# Side-chain substitutions in a minibinder against SdhE

The surface covered by the binder consisted of a helix near the N terminus of the target, the loop that follows it and a small patch near the C terminus. The target was the FAD assembly factor SdhE from Alphaproteobacteria, and the binder was a helical protein of 66 residues. All structures and binding effects described here came from computation, not measurement.

Target sequence: MQDVEIYKKKLMFRAWHRGMKELDLLMGTFAQDELAGLEGDELAQFERLIDSEDNDLLNYFNGKQAVPSALAGTVFERIKAQVFTPDKYGKNL

Starting binder sequence: SPEVREAFRRLFELVPVPEFVRYLKYKRREGASRAELIEEIRKMIPYFELGAEEELISFFMRLIAQ

Computed backbone of the complex, before any changes:
């Protein structure tokens, strides 16, 4: 159980530190808002998205490329559906 | 020193070092100053409850110089 906390800390850090501004915003904001509550399959969905290549992932979110079935699911749709406000631009780790 | 050895042991256990190095290099290419890069490293240290701040900063600054 301590290991789950460490695992989620690593995912949070990875979500904010990809380097591509658009992905850091999409992934980091979702992680900050939702990661603590993810369990089981949804947690695995998030990790697979985090493991994905930056340009492919961005093209999945903007619709330029079909999302593979392995990455599809509720977590992908929730990240894609996020609405950003000015107060989220200052968040970081 | 024992403190430095423990800090590096925890670093390699807890931090995705290759990914963070890539991130820092990207920030540098986008124009981040040396001070801004050091601040990124400094923020990471308490997040993962690491010690040996000066040694870890030096380590990362050497890696991104390659």

In the starting model, binder Pro16, Phe20, Met44, Tyr47 and Phe48 gathered around target Phe13. Binder Glu19 formed a salt bridge with target Arg14, while binder Tyr23 and Tyr26 lay along the target loop from His17 to Met20. Binder Glu13 and Tyr47 made hydrogen bonds with target Lys10 and Lys9, respectively, and binder Lys43 and Tyr47 reached target Leu93.

Each round introduced substitutions into the incumbent, the best binder up to that point, and the variant was compared with it.

## Round 1: Leu14→Phe, Phe20→His, Lys43→Arg

The variant with Leu14→Phe, Phe20→His and Lys43→Arg behaved in the prediction as a severely compromised binder and was discarded. No reliable complex emerged. Binder Leu14 had grazed target Ile6 and Lys10, binder Phe20 had rested against target Phe13 and His17, and binder Lys43 had met target Leu93. A more polar ring at position 20 was a plausible cause, but the substitutions could not be separated.

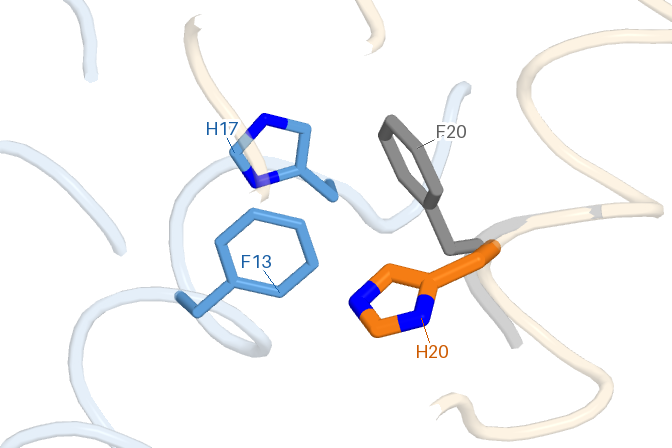
Phe20→His overlaid on the incumbent's pose beside target Phe13 and His17, with the old side chain gray, the new one orange and target residues blue. These views use one predicted model apiece and draw its polar contacts as dashes; the discussion ignores those that don't recur across predictions.

## Round 2: Glu19→Gly

Glu19→Gly was predicted to impair binding greatly and was not kept. The glutamate in binder helix 2 had lain against target Arg14 and paired with its charge, whereas the variant could not be placed with confidence. Glycine offers neither a carboxylate nor a packing surface, and may also have loosened the helix.

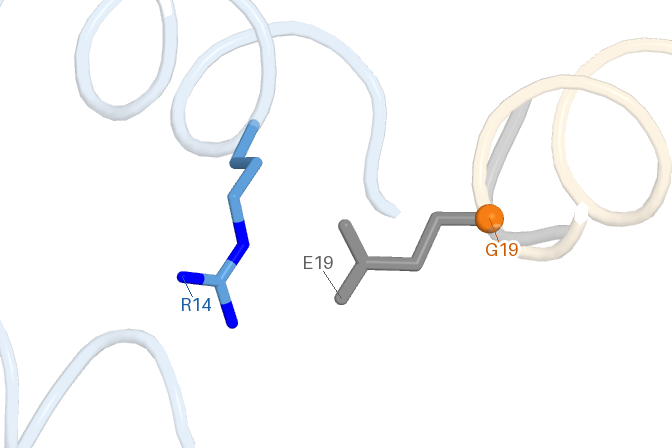
Glu19→Gly overlaid on the incumbent's pose, with target Arg14.

## Round 3: Tyr23→Gln

The binder with Tyr23→Gln was expected to bind far less avidly than the incumbent, which was retained. The tyrosine in binder helix 2 had covered target His17, Arg18 and Gly19; with glutamine, the binding mode was uncertain. A flexible amide probably could not replace a broad ring lying along this loop.

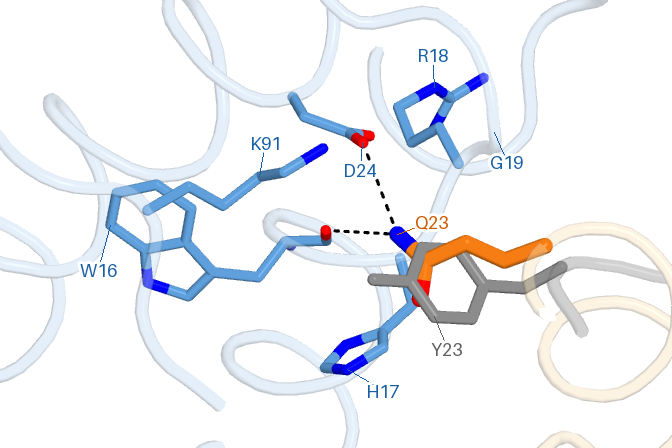
Tyr23→Gln with target Trp16, His17, Arg18 and Gly19.

## Round 4: Tyr26→Arg

Carrying Tyr26→Arg, the modelled complex appeared more stable, and this variant became the incumbent. The tyrosine in binder helix 2 had rested against target Gly19 and Met20. Arginine kept the Gly19 contact and added a hydrogen bond to the backbone of target Arg18 and a salt bridge with target Asp54. Its guanidinium group apparently suited a region offering both backbone carbonyls and an acidic side chain.

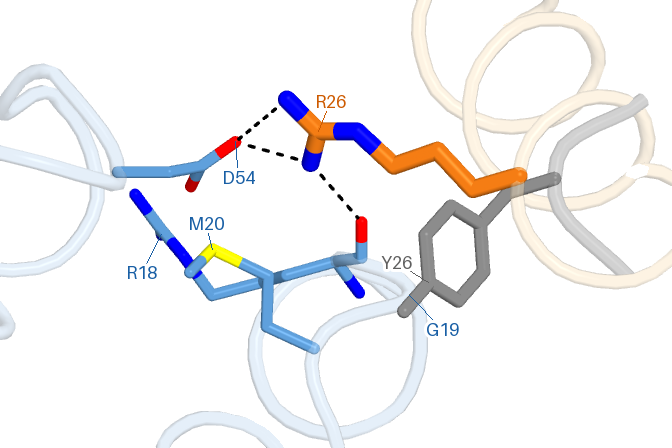
Tyr26→Arg with target Arg18, Gly19, Met20 and Asp54.

## Round 5: Glu13→Trp, Phe20→Met, Tyr23→Leu

Against the incumbent, the combination of Glu13→Trp, Phe20→Met and Tyr23→Leu likely lost heavily on predicted binding, and it was dropped. No dependable pose was found. The backbone of binder Glu13 had bonded to target Lys10, while the two binder rings had spanned target Phe13 and His17 to Gly19, with Tyr23 also hydrogen-bonded to target Lys91. Aliphatic side chains may have fitted this surface poorly, although the bulky tryptophan could also have contributed.

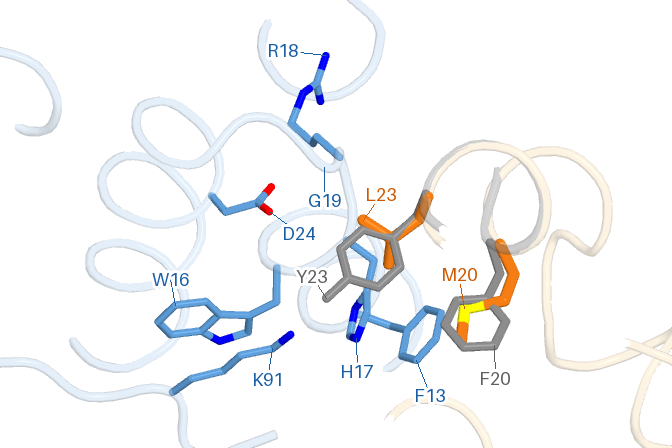
Tyr23→Leu and Phe20→Met overlaid on the incumbent's pose, with target Phe13, His17, Arg18, Gly19 and Lys91.

## Round 6: Gly51→Pro

Variant Gly51→Pro behaved as an improved binder in the prediction and was carried forward. Neither residue at this binder loop position made lasting contact with the target, but binder Arg26 gained a salt bridge with target Asp24. Proline may have stiffened the loop and subtly repositioned the helices, though local contacts did not establish this.

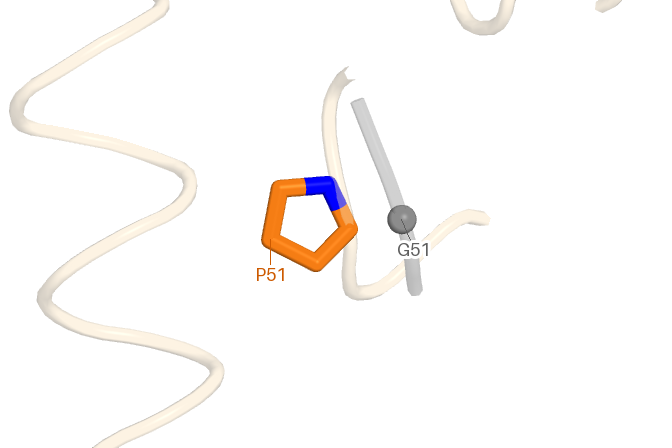
Gly51→Pro, with no target residue near enough to be drawn.

## Round 7: Ala35→Glu

Ala35→Glu left predicted binding essentially unmoved, so alanine was retained. This position in binder helix 3 had no persistent target contact before or after the substitution, and the added charge presumably had little to act on.

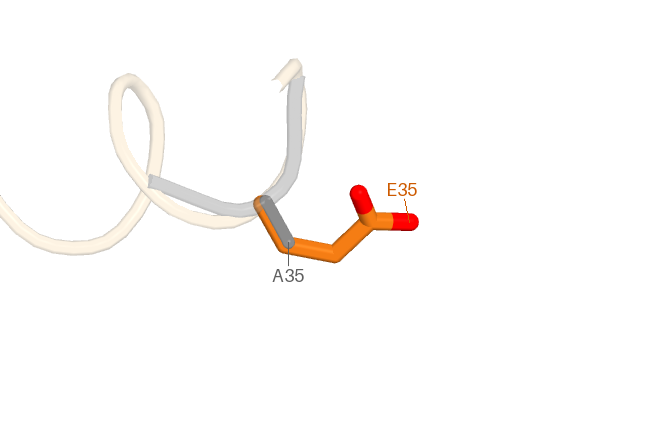
Ala35→Glu, with no target residue within drawing range.

## Round 8: Pro16→Leu, Glu19→Met, Arg26→Lys

The binder with Pro16→Leu, Glu19→Met and Arg26→Lys was expected to bind much less avidly and was set aside. Its position on the target was unresolved. Binder Pro16, in a loop, had touched target Phe13 and Arg14, and binder Glu19 had paired with that arginine. Binder Arg26 had bonded to the backbone of target Arg18 and Met20 and bridged to target Asp24. Methionine lacks the charge and lysine lacks arginine's forked head, but no individual cause was isolated.

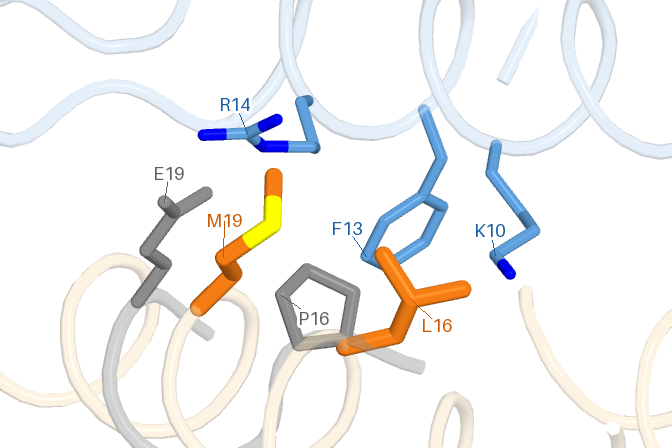
Glu19→Met and Pro16→Leu overlaid on the incumbent's pose, with target Lys10, Phe13 and Arg14.

## Round 9: Glu13→Asp, Tyr23→Gly, Met44→Ile

Carrying Glu13→Asp, Tyr23→Gly and Met44→Ile, the modelled complex appeared far less stable, and the incumbent stood. Binder Asp13 preserved the backbone hydrogen bond to target Lys10, and binder Ile44 still met target Phe13. Binder Gly23, however, only brushed target Gly19, where tyrosine had engaged target His17 and Lys91. Binder Arg26 also lost its hold on target Gly19 and Met20. The missing ring was the likeliest cause, though it was not tested alone.

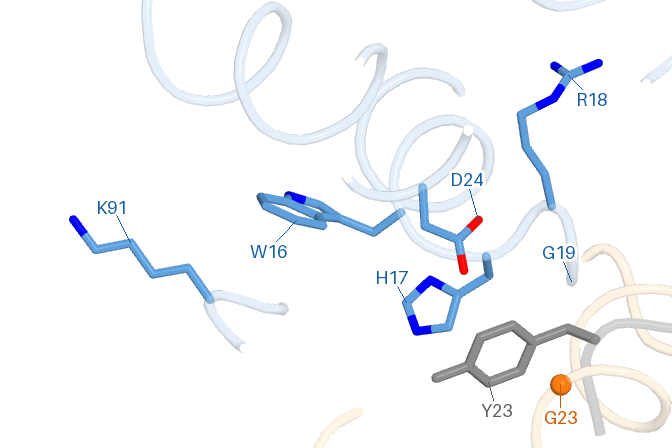
Tyr23→Gly with target His17, Arg18, Gly19 and Lys91.

## Round 10: Phe20→Trp, Tyr23→Gln, Phe48→Tyr

Against the incumbent, the set of Phe20→Trp, Tyr23→Gln and Phe48→Tyr likely lost by a wide margin in predicted binding and was not adopted. No credible arrangement was obtained. Both binder phenylalanines had contacted target Phe13, and binder Tyr23 had contacted target His17 and Lys91. Tyr23→Gln had been damaging alone in round 3, so this result said little about the other substitutions.

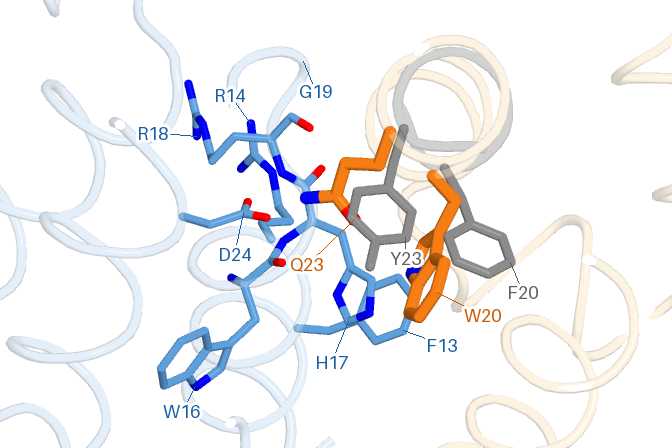
Tyr23→Gln and Phe20→Trp overlaid on the incumbent's pose, with target Phe13, His17, Arg18 and Gly19.

## Round 11: Phe20→Trp

Variant Phe20→Trp behaved in the prediction as a badly compromised binder and was discarded. Tryptophan lay against target Phe13 and His17 just as phenylalanine had, so the contacts did not explain the loss. The larger indole may have fitted the space less well.

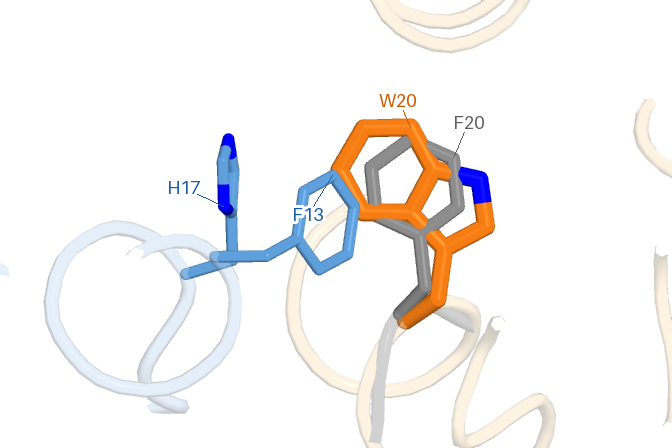
Phe20→Trp with target Phe13 and His17.

## Round 12: Arg26→Asp

Arg26→Asp sharply impaired predicted binding and was not kept. Aspartate only skimmed target Arg18, giving up the backbone hydrogen bonds, the packing along target Gly19 to Lys21 and the bridge to target Asp24. The salt bridge between binder Glu19 and target Arg14 also disappeared, and new nonpolar contacts elsewhere did not compensate. A short acid cannot donate those hydrogen bonds and was probably repelled by target Asp24.

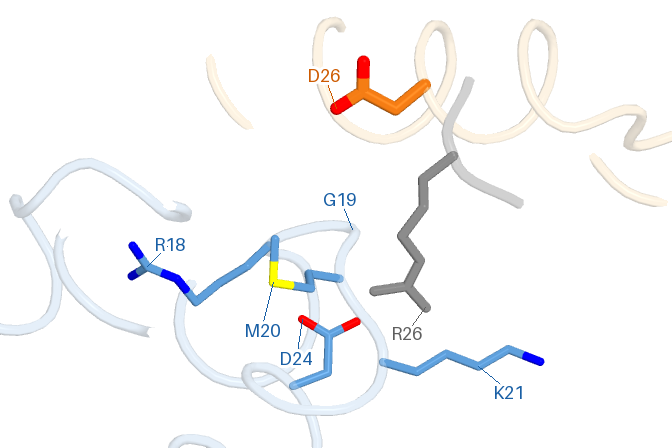
Arg26→Asp with target Arg18, Gly19, Met20, Lys21 and Asp24.

## Round 13: Glu19→Met

The binder with Glu19→Met was expected to bind far less avidly than the incumbent, which remained in place. The salt bridge with target Arg14 was no longer possible, and no trustworthy pose was found. Because methionine has comparable length and suits a helix, the loss pointed to the missing carboxylate.

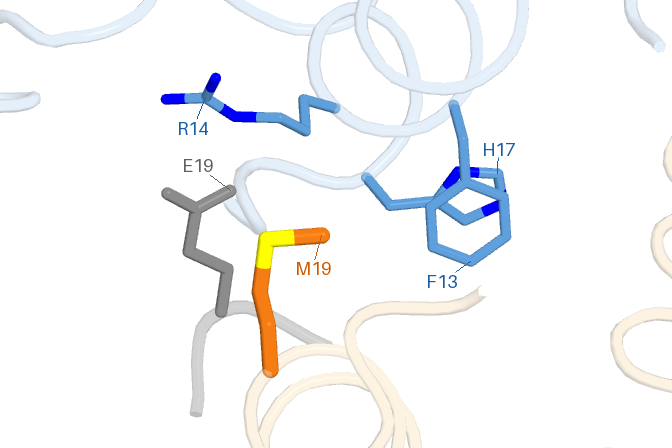
Glu19→Met with target Phe13, Arg14 and His17.

## Round 14: Phe20→Asp

Carrying Phe20→Asp, the predicted complex appeared much less stable, and the variant was dropped. Its binding mode could not be defined. The substitution removed the ring that had met target Phe13 and His17, and placing a charge against this aromatic patch would probably carry a large desolvation cost.

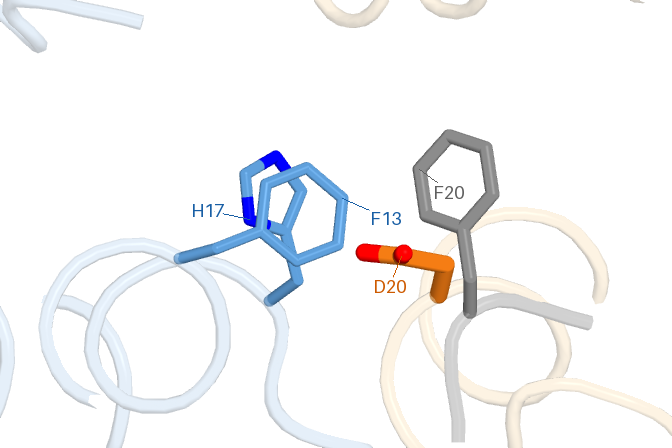
Phe20→Asp overlaid on the incumbent's pose, with target Phe13 and His17.

## Round 15: Arg26→Tyr

Against the incumbent, Arg26→Tyr likely lost heavily on predicted binding, so arginine stayed. The restored tyrosine touched target Gly19 but reproduced neither the backbone hydrogen bonds nor the bridge to target Asp24. Added contacts elsewhere, including binder Leu14 with target Ile6, did not offset this. As in round 4, the position seemed to favor arginine's polar interactions over ring packing.

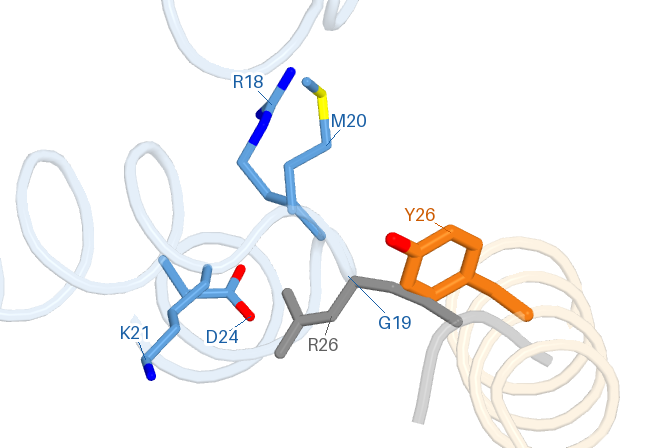
Arg26→Tyr with target Arg18, Gly19, Met20, Lys21 and Asp24.

## Round 16: Arg22→Met, Tyr23→Glu, Met44→Phe

The variant with Arg22→Met, Tyr23→Glu and Met44→Phe behaved in the prediction as a greatly compromised binder and was set aside. It could not be docked reliably. Binder Arg22 had only grazed target Gly19, whereas binder Tyr23 had engaged target His17 and Lys91, and binder Met44 had met target Phe13. The result matched earlier losses of the tyrosine, but crowding by binder Phe44 was also possible.

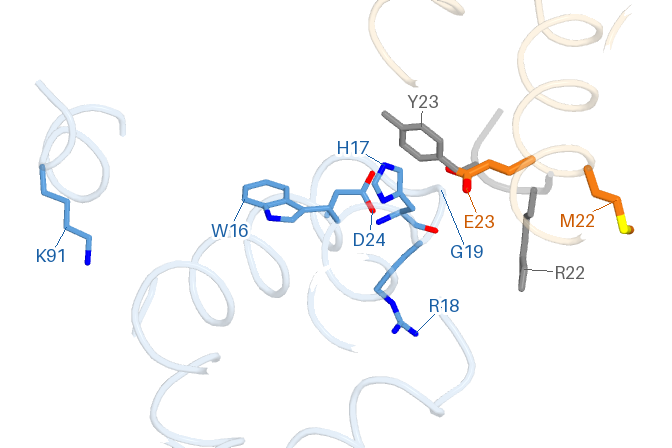
Tyr23→Glu and Arg22→Met with target His17, Arg18, Gly19 and Lys91.

## Round 17: Phe48→Ser

Phe48→Ser strongly impaired predicted binding and was not adopted. The phenylalanine in binder helix 3 had rested against target Phe13, and with serine no convincing complex was obtained. A small polar side chain probably left a gap in the hydrophobic cluster around that target ring.

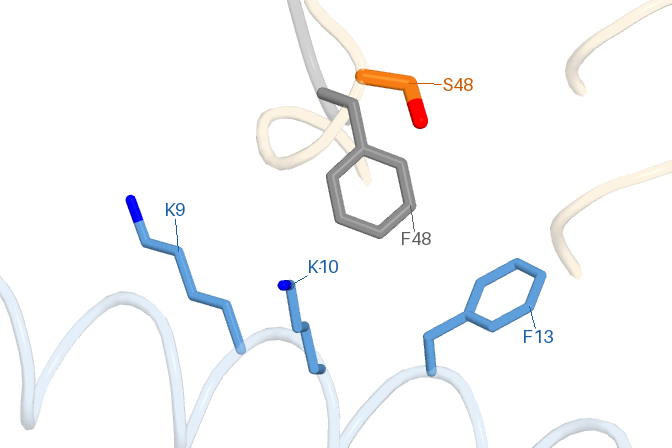
Phe48→Ser with target Lys9, Lys10 and Phe13.

## Round 18: Pro46→Asn, Ala52→Gln, Ile64→Leu

The binder with Pro46→Asn, Ala52→Gln and Ile64→Leu was expected to bind more avidly and became the incumbent. These positions, in binder helix 3, the following loop and helix 4, made no sustained target contact before or after. Binder Phe48 gained contacts with target Lys9 and Lys10, while binder Pro16 lost its contact with target Phe13. Removing a proline may have relaxed helix 3, but no single substitution could be credited.

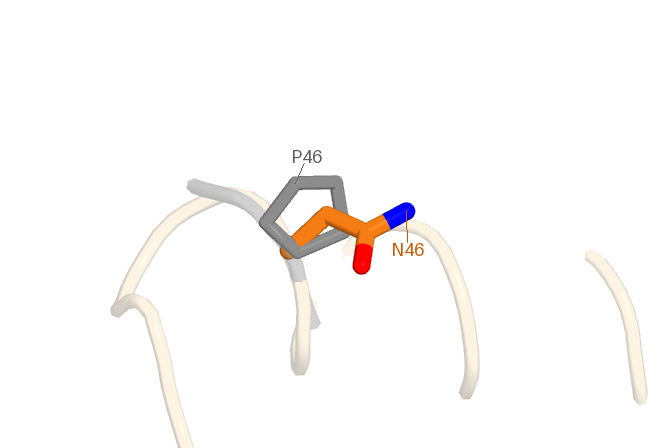
Pro46→Asn, with no target residue close enough to appear.

## Round 19: Glu19→Gln

Carrying Glu19→Gln, the modelled complex appeared less stable, and glutamate was retained. Glutamine replaced the salt bridge with hydrogen bonds to the side chain of target Arg14 and the backbone of target Arg14 and His17, and binder Pro16 regained target Phe13. The loss was milder than with glycine or methionine, suggesting that neutral hydrogen bonds partly replaced the charge pair.

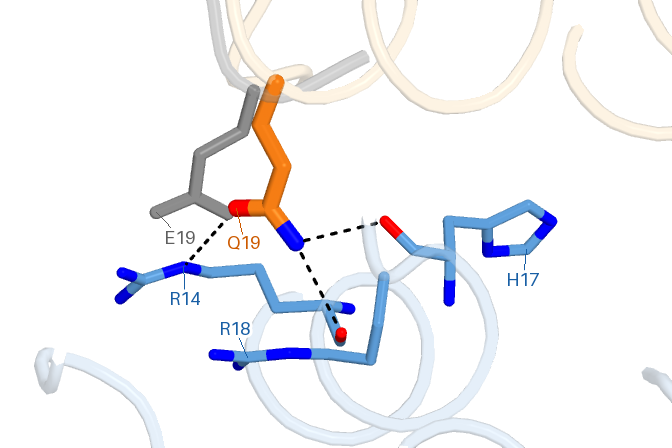
Glu19→Gln with target Arg14, His17 and Arg18.

## The final design and what the target favors

The best design came from round 18 and carried Tyr26→Arg, Pro46→Asn, Gly51→Pro, Ala52→Gln and Ile64→Leu. Its interface was modelled with confidence, and its predicted binding was far better than that of the starting design.

Final binder sequence: SPEVREAFRRLFELVPVPEFVRYLKRKRREGASRAELIEEIRKMINYFELPQEEELISFFMRLLAQ

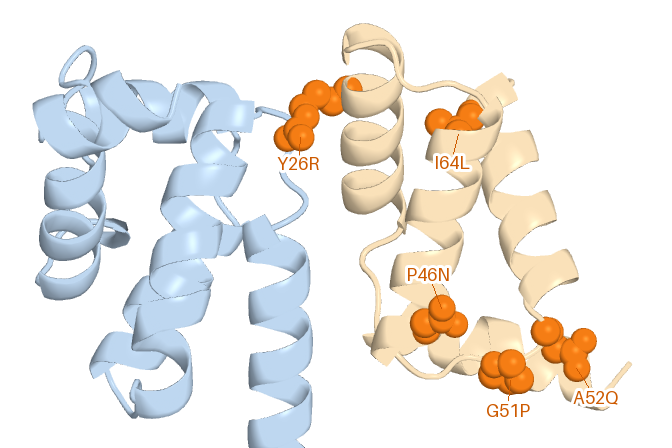
The final complex, with the target pale blue, the binder pale orange and side chains that differ from the start shown as orange spheres.

The predictions favored a hydrophobic cluster around target Phe13, formed by binder Phe20, Met44, Tyr47 and Phe48. Position 20 preferred phenylalanine to both a larger ring and an acid, position 48 preferred it to serine, and position 23 favored tyrosine against target His17 and Arg18. Binder Met44 was never varied alone and Tyr47 not at all, so their roles rested on modelled contacts.

Charged residues flanked this cluster. The predictions favored glutamate at binder position 19, opposite target Arg14, and arginine at position 26, where it reached the target loop backbone and Asp24. Substitutions away from the interface also improved predicted binding, possibly by adjusting the scaffold. The changes to avoid, by these predictions, were neutralizing position 19, placing an acid or tyrosine at 26, enlarging the ring at 20, and exchanging the rings at 20, 23 or 48 for smaller polar side chains.